# Edits to a minibinder against a Thermoplasmata GNAT family acetyltransferase

A helical tyrosine lay at the heart of the site on the target, a GNAT family acetyltransferase from Thermoplasmata. Both the strand and the second helix of the starting 69-residue minibinder rested against it.

Target sequence: MTNFIVRSYIKKDEKQVIQLWKMSNLIIPKNNPLRDIDEKIRFQPDLFLVGLLDKKLIGTIMVGYEGHRGWINYLAIHQEFRGKGFGVKLMDYATEILTNMGCQKINVQIRKTNNSVIEFYKKLGFTDDEVISYGKRIEEIDNVSK

Starting binder: MKKLSKEERRRLKRELRRQAAERAREESGSDFPVPVLVFPVDGSDRDVQRDLVRETAALFVAYMRRRQQ

Computed backbone of the complex, before any changes:
């Protein structure tokens, strides 16, 4: 009997996680995935979850709760295992964790051109909030004050 | 997928809880292991899956709260 296992990330997973994110097009030159993992592990280490079949890491989900809203980042399923319900399983677990923490709404950000991801979240009951998302990078210390 | 009887669901839940407890001890090595969720891929009963997800998530959050104390 093959089991799908979901557990918190550990350091030995790093290479498989990075490989999965590369194959999933989640790594672009201006992002630093190793820093993103390190920052998450320093803040809420238990909430970076991985999904495994046997010893193969086939999924990730980074779960956030800032005290008001839940957030999902880095949801990824290995391409050979997509369409088989593993993403739904990760989201179901993340949702129950957030519910037990007192969260009442979960947000995601989806590129407008990524129709398959939009449909995935719509099937899970997510709706378009009809807002504009603005972001500002605040890490200017090394470049500005020097 | 064949629907499981009530007794078959109970046996499956017991086995999955046992596997989850064993895996959690392996990962943490402590008296307060980090909860691990285990799903059977082939023949998963939706009621069993929902129950295990809810139970494991509650244990997970309880673990997180204890770590904060």
């Amino acid at each position: 009997m093959t089991n799908f296992i979901v557990r918190s990330y550990i350091k030995k997973d790093e290479k498989q996680v990075i490989q999965l994110w590369k194959m999933s097009n989640l790594i672009i030159p201006k992002n630093n995935p190793l820093r993103d993992i390190d920052e998450k592990i320093r803040f809420q280490p238990d909430l970076f979850l991985v999904g495994l079949l046997d010893k193969k890491l086939i999924g990730t989900i980074m779960v956030g709760y800032e005290g008001h809203r839940g957030w999902i980042n880095y949801l990824a399923i290995h391409q050979e295992f997509r369409g088989k319900g593993f993403g739904v399983k990760l989201m179901d677990y993340a949702t129950e964790i957030l519910t037990n923490m007192g969260c009442q709404k979960i947000n995601v950000q989806i590129r407008k051109t990524n129709n398959s991801v939009i449909e995935f979240y719509k099937k899970l009951g997510f709706t378009d909030d009809e807002v504009i998302s603005y972001g500002k990078r605040i890490e200017e210390i090394d470049n500005v004050s020097k | 997928m064949k629907k499981l009887s009530k007794e078959e669901r109970r046996r499956l839940k017991r086995e999955l809880r046992r596997q989850a407890a064993e895996r959690a001890r392996e990962e943490s090595g402590s008296d307060f292991p980090v909860p691990v969720l285990v799903f059977p891929v082939d023949g998963s009963d939706r009621d069993v899956q929902r129950d295990l997800v809810r139970e494991t998530a509650a244990l997970f959050v309880a673990y997180m709260r204890r770590r904060q104390q």

All structures and changes in binding described here were computed predictions, and none was measured.

Initially, binder residues L37, F39 and V41 made backbone hydrogen bonds with target V6, F4 and T2. The binder's first helix met target N3, I5 and R7, while its second crossed the tyrosine, Y93, and continued toward target D46. Each step edited the parent, the best design up to that point, and only improved variants were carried forward.

## Step 1: V41L, V53R and F60L

Engineered into the starting design, V41L, V53R and F60L tightened predicted binding. In the binder's loop, L41 lost the backbone hydrogen bond to target T2 but reached target L53 and F86, hydrophobic partners suited to a longer aliphatic chain. On the second helix, R53 added the acidic target D92 to existing contacts with Y93 and E96, while L60 gave up target D46, L47 and L49, keeping only I97. No edit could be credited alone, and all three entered the new parent.

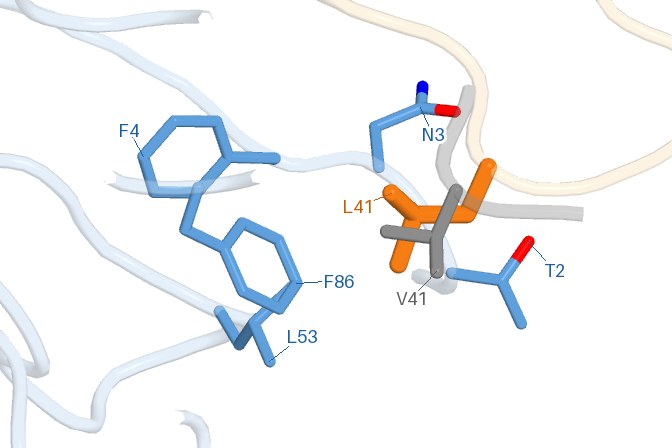
V41L with target T2, N3, F4, L53 and F86, showing the old side chain in gray, the new in orange and target residues in blue. The close-ups each come from a single predicted structure, whose polar contacts are dashed; the text counts only contacts that most of the models share.

## Step 2: E27L, R54E and A57R

Much weaker binding was computed for E27L, R54E and A57R. On the first helix, L27 still touched target R7 but could not keep glutamate's salt bridges to R7 and K12. The charge reversal at binder position 54 ended its contact with target E96. R57 bridged to E96 instead, but lost alanine's close fit against target Y93 and I97. The new ion pair apparently did not repay these losses.

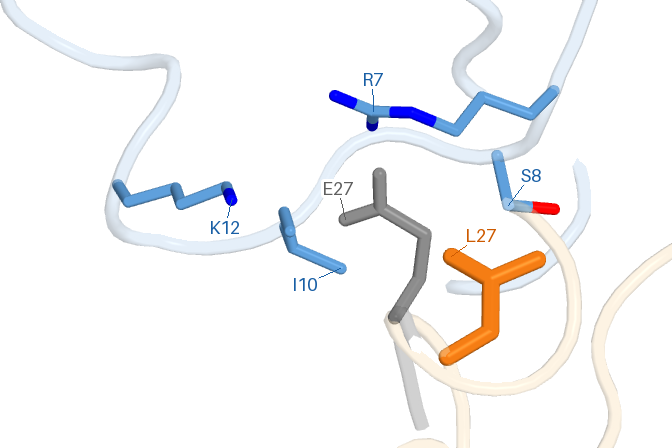
E27L with target R7, S8, I10 and K12.

## Step 3: R54Y and T56Y

Modelled binding after R54Y and T56Y moved neither clearly up nor down, so the parent stayed. On the second helix, Y54 lay against target E96 without a salt bridge, and Y56 touched target V6 in place of Y93. Binder F39 gained contact with Y93 as A57 lost it. The bridge from position 54 seemed dispensable, at least alongside this repacking.

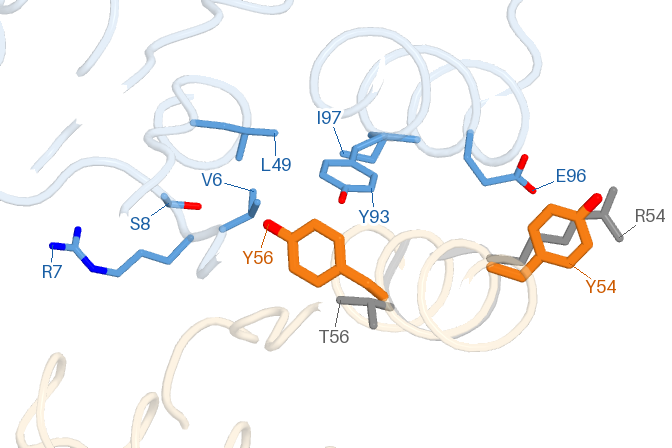
T56Y and R54Y with target V6, R7, S8, L49, Y93, E96 and I97.

## Step 4: V38A, R54K and L60Q

In silico, the affinity of the V38A, R54K and L60Q variant declined sharply, and the binder could not be placed reliably. In the parent, strand residue V38 had covered target N3 and I5, R54 had paired with target E96, and L60 had met target I97. Trimming one hydrophobic side chain and making another polar plausibly cost more than exchanging two positive residues.

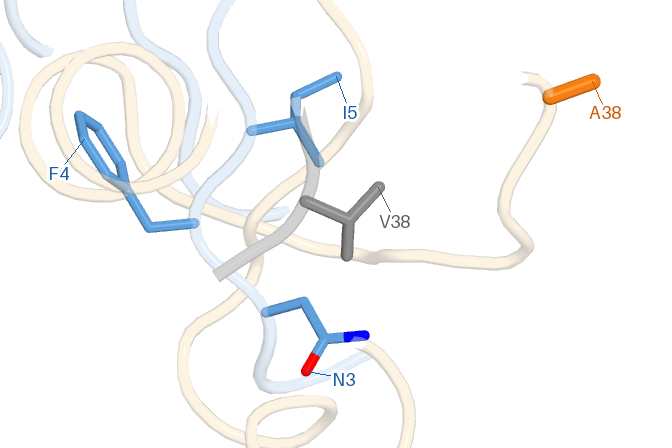
V38A, laid onto the parent's pose, with target N3, F4 and I5.

## Step 5: L41I, R53K and L60V

With L41I, R53K and L60V, predicted affinity worsened greatly. No dependable complex emerged, although each edit was conservative. Isoleucine and valine branch close to the backbone and may have fitted poorly where the leucines had reached target L53, F86 and I97. Lysine lacks the flat, charged end of the arginine that had lain by target D92 and Y93.

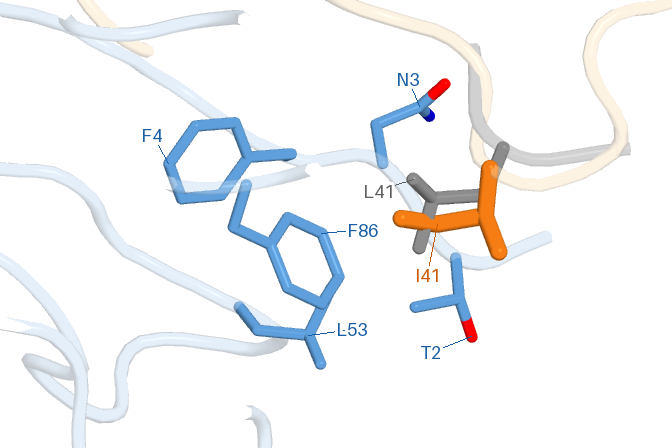
L41I with target T2, N3, F4, L53 and F86.

## Step 6: F32R and Q49D

With F32R and Q49D, the design was predicted to bind better and became the new parent. Binder loop position 32 had no lasting target contact before or after, and position 49 on the second helix only grazed target K89 in either form. Aspartate may have complemented that lysine's charge, but the contacts did not explain the gain.

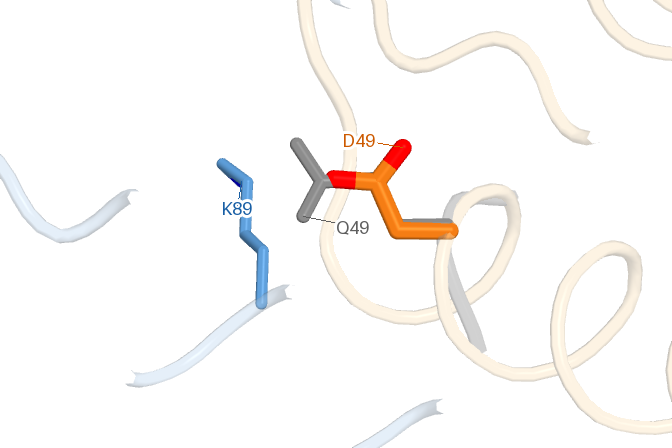
Q49D with target K89.

## Step 7: A20L and R46P

Introducing A20L and R46P greatly loosened predicted binding. Neither position held a target contact before or after, yet binder E27 lost its salt bridge to target K12. Extra bulk in the first helix or proline in the second may have disturbed the binder's own fold.

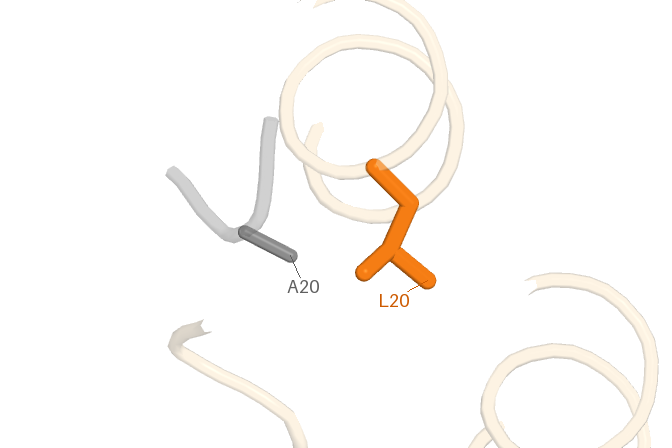
A20L, with the old binder laid onto the new pose and no target residue near enough to draw.

## Step 8: E27R, R53Y and R65L

The calculation for E27R, R53Y and R65L gave far weaker binding. R27 hydrogen-bonded to the backbone of target S8, but replaced the bridges to target R7 and K12 with a like charge beside R7, a plausible source of the loss. Y53 retained target D92 and Y93 and added E96, while L65 shed only faint contacts with target N100 and M101.

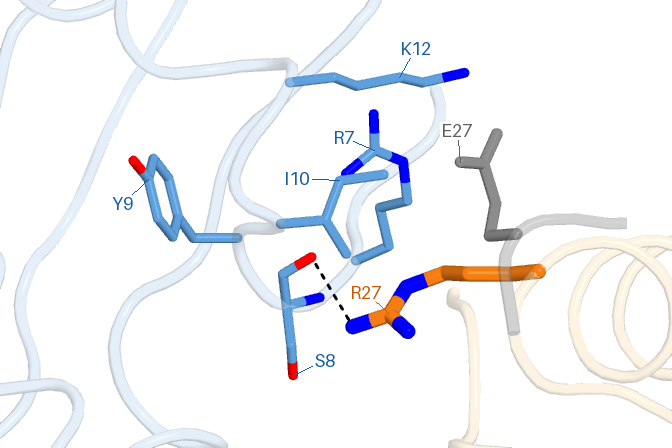
E27R with target R7, S8, Y9, I10 and K12.

## Step 9: T56W, V61I and R67Y

After T56W, V61I and R67Y, modelled binding moved steeply downward. All three second-helix positions lost contact: W56 only brushed target Y93, I61 kept target M101 but not N100, and Y67 forfeited the salt bridge to target D46. Binder R32 paired with D46 instead, while the first helix lost contacts with target N3, I5 and R7, suggesting that the binder had shifted.

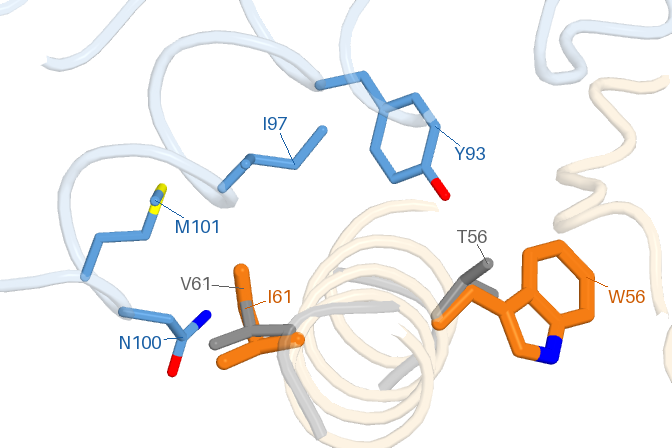
V61I and T56W with target Y93, I97, N100 and M101.

## Step 10: V48I and A58R

The computed affinity of the V48I and A58R variant declined relative to the parent. On the second helix, position 48 remained off the interface and position 58 still only skimmed target N100. Binder D49 even gained a salt bridge to target K89, so the contacts left the decline unexplained.

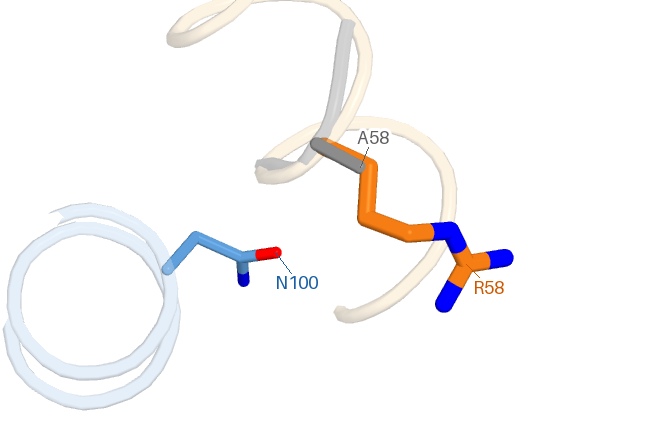
A58R with target N100.

## Step 11: A58K, L60F and Y63R

For A58K, L60F and Y63R, expected affinity worsened. The restored F60 regained target D46, L47 and L49, but R63 lost the tyrosine's contact with D46, and K58 remained marginal at target N100. Binder V36 and L41 also lost their respective contacts with target R7 and N3. Broader coverage at position 60 was thus not enough in this combination.

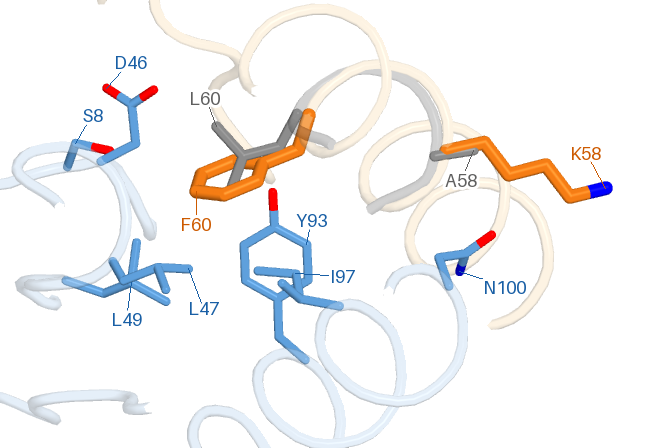
L60F and A58K with target S8, D46, L47, L49, Y93, I97 and N100.

## Step 12: Q19F, A57K and R65I

With Q19F, A57K and R65I, predicted binding ranked far below the parent's, and the binder's placement was uncertain. Phenylalanine could not supply Q19's hydrogen bond to target N3, and lysine probably crowded the space that A57 had occupied against target Y93, E96 and I97. Binder R65 had been only peripheral.

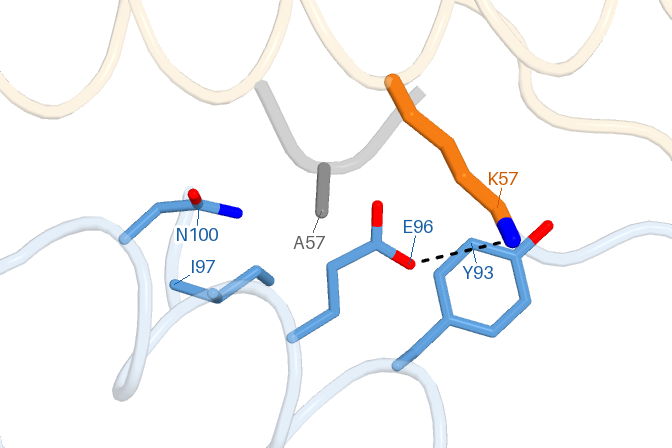
A57K with target Y93, E96, I97 and N100.

## Step 13: R23L, L37V and R65E

Built into the parent, R23L, L37V and R65E roughly preserved predicted binding and were not retained. L23 leaned on target I5 as arginine had, suggesting that this contact needed no charge. On the strand, V37 kept the backbone hydrogen bond to target V6 and nestled against V6 and Y93. E65 made no lasting target contact. Binder E27 lost its bridge to target R7 but kept the one to K12.

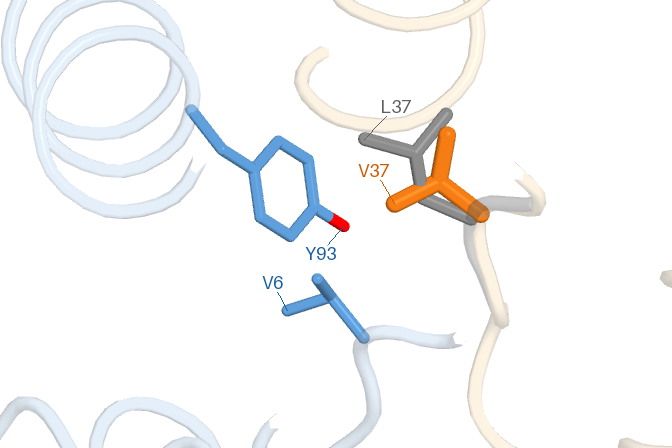
L37V with target V6 and Y93.

## Step 14: A20L and A58R

Much weaker binding was computed for A20L and A58R. L20 stayed off the target and R58 hardly reached target N100. However, binder Q19 lost its hydrogen bond to target N3, and E27 lost its packing against target R7 and its bridge to K12. As in step 7, leucine may have displaced the first helix.

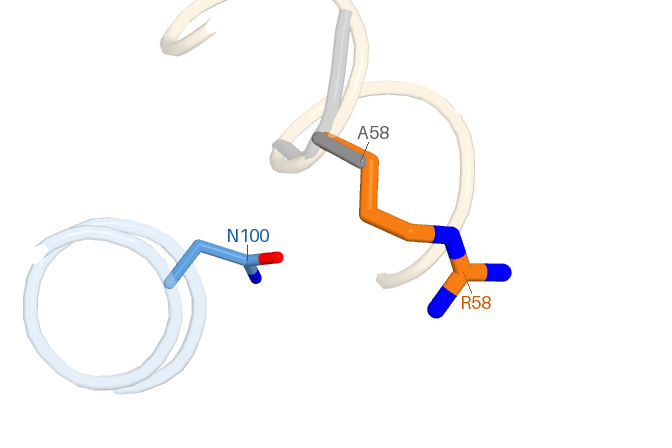
A58R with target N100.

## Step 15: Q19R and A20L

Modelled binding fell steeply after Q19R and A20L. R19 touched target M1 instead of hydrogen-bonding to N3. L20 again made no lasting contact, and binder E27 again lost its bridge to target K12. The recurring pattern implicated A20L, although it was never tested alone.

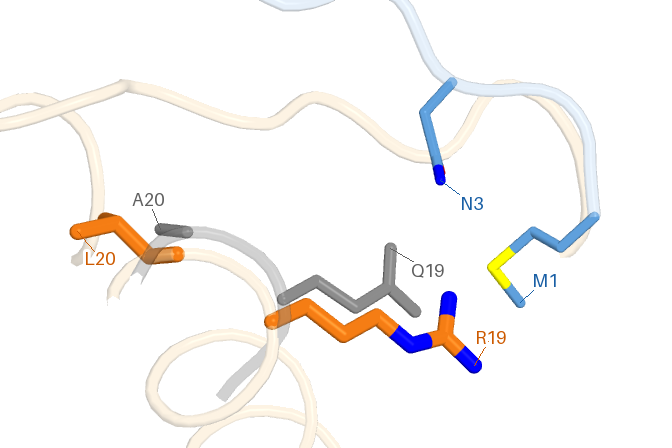
Q19R and A20L with target M1 and N3.

## Step 16: E27H, L37Q and A57M

In silico, affinity with E27H, L37Q and A57M dropped far below the parent's, with no trustworthy bound arrangement. The edits removed the negative charge facing target R7 and K12, made the strand polar beside target Y93, and enlarged the small residue against target Y93, E96 and I97. Any of these could have contributed.

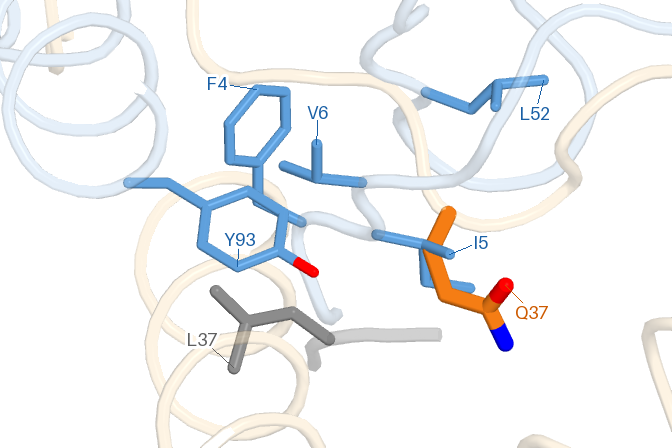
L37Q, laid onto the parent's pose, with target F4, I5, V6, L52 and Y93.

## Step 17: L37Q, L60P and Y63W

L37Q, L60P and Y63W greatly worsened predicted affinity and left the binding geometry unresolved. Glutamine again replaced a hydrophobic partner of target Y93. Proline, which lacks a backbone amide hydrogen, probably distorted the second helix opposite target I97, while tryptophan added bulk where Y63 had met target D46.

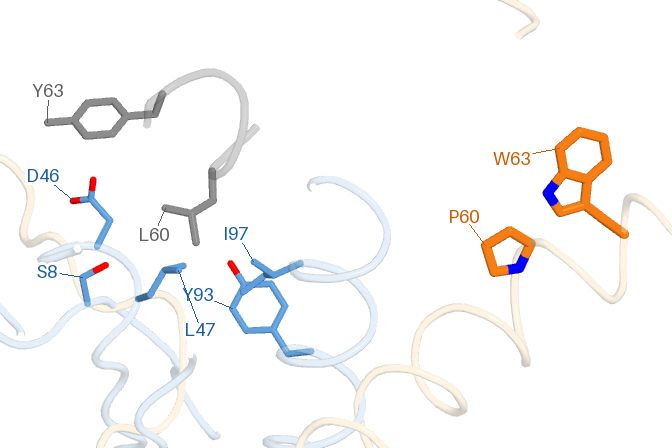
L60P and Y63W, laid onto the parent's pose, with target S8, D46, L47, Y93 and I97.

## Step 18: Q19N, E27W and M64R

With Q19N, E27W and M64R, the design was expected to bind far less well than the parent, and no credible complex was obtained. Asparagine shortened the side chain that had reached target N3, and tryptophan could not form salt bridges with target R7 and K12. Arginine put a charge where M64 had met target D46, L47 and M101, probably a poor match for the latter two.

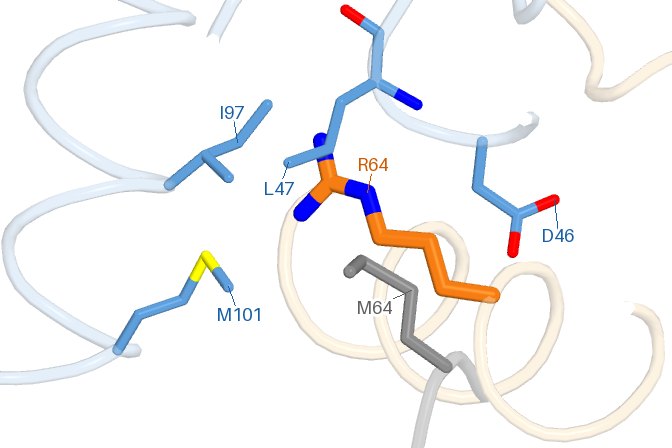
M64R, laid onto the parent's pose, with target D46, L47, I97 and M101.

## Step 19: A57L and R65Q

Engineered into the parent, A57L and R65Q greatly loosened predicted binding. L57 kept alanine's partners, target Y93, E96 and I97, but the first helix lost contacts with target N3, I5 and R7, as though the larger side chain had tilted the binder. Q65 lost only glancing contacts, a loss tolerated in step 13, making A57L the likelier cause.

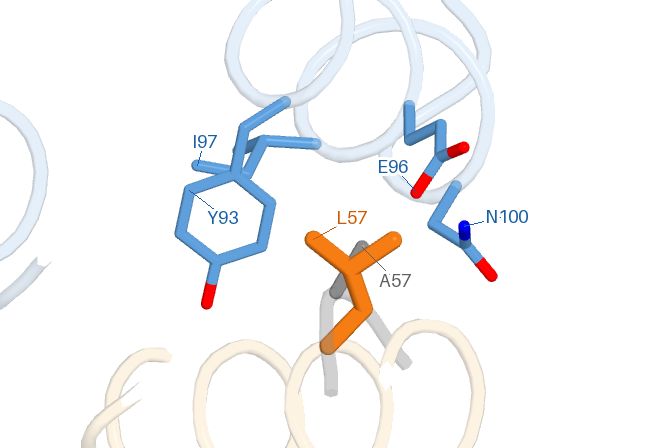
A57L with target Y93, E96, I97 and N100.

## The final design

The best design came from step 6 and carried F32R, V41L, Q49D, V53R and F60L. It was predicted to bind far better than the start, through a confidently modelled interface.

Final binder: MKKLSKEERRRLKRELRRQAAERAREESGSDRPVPVLVFPLDGSDRDVDRDLRRETAALLVAYMRRRQQ

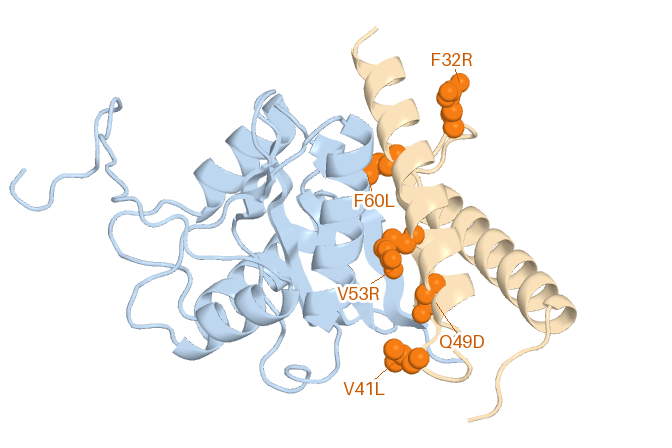
The whole final complex, with the target pale blue, the binder pale orange and side chains that differ from the start as orange spheres.

## What the predictions favored

Because edits always came in groups, preferences at single positions remained inferences. The predictions favored backbone pairing of binder positions 37, 39 and 41 with target V6, F4 and T2, supported by hydrophobic side chains: leucine or valine at 37, valine at 38, phenylalanine at 39, and leucine at 41 reaching target L53 and F86.

On the binder's first helix, they favored glutamine at 19 for target N3, alanine at 20, and glutamate at 27 facing target R7 and K12. On the second, they favored arginine at 53 beside target D92 and Y93, a small alanine at 57, and nonpolar L60, V61 and M64 over target I97, M101 and L47, with binder Y63 and R67 meeting target D46. Binder positions 23, 54, 56 and 65 tolerated some substitutions.

The changes to avoid were enlarging binder A20 or A57, removing the acid at 27, placing polar or charged residues at 37, 60 or 64, and putting proline in the second helix. Every variant with one of these was predicted to bind far more weakly than its parent.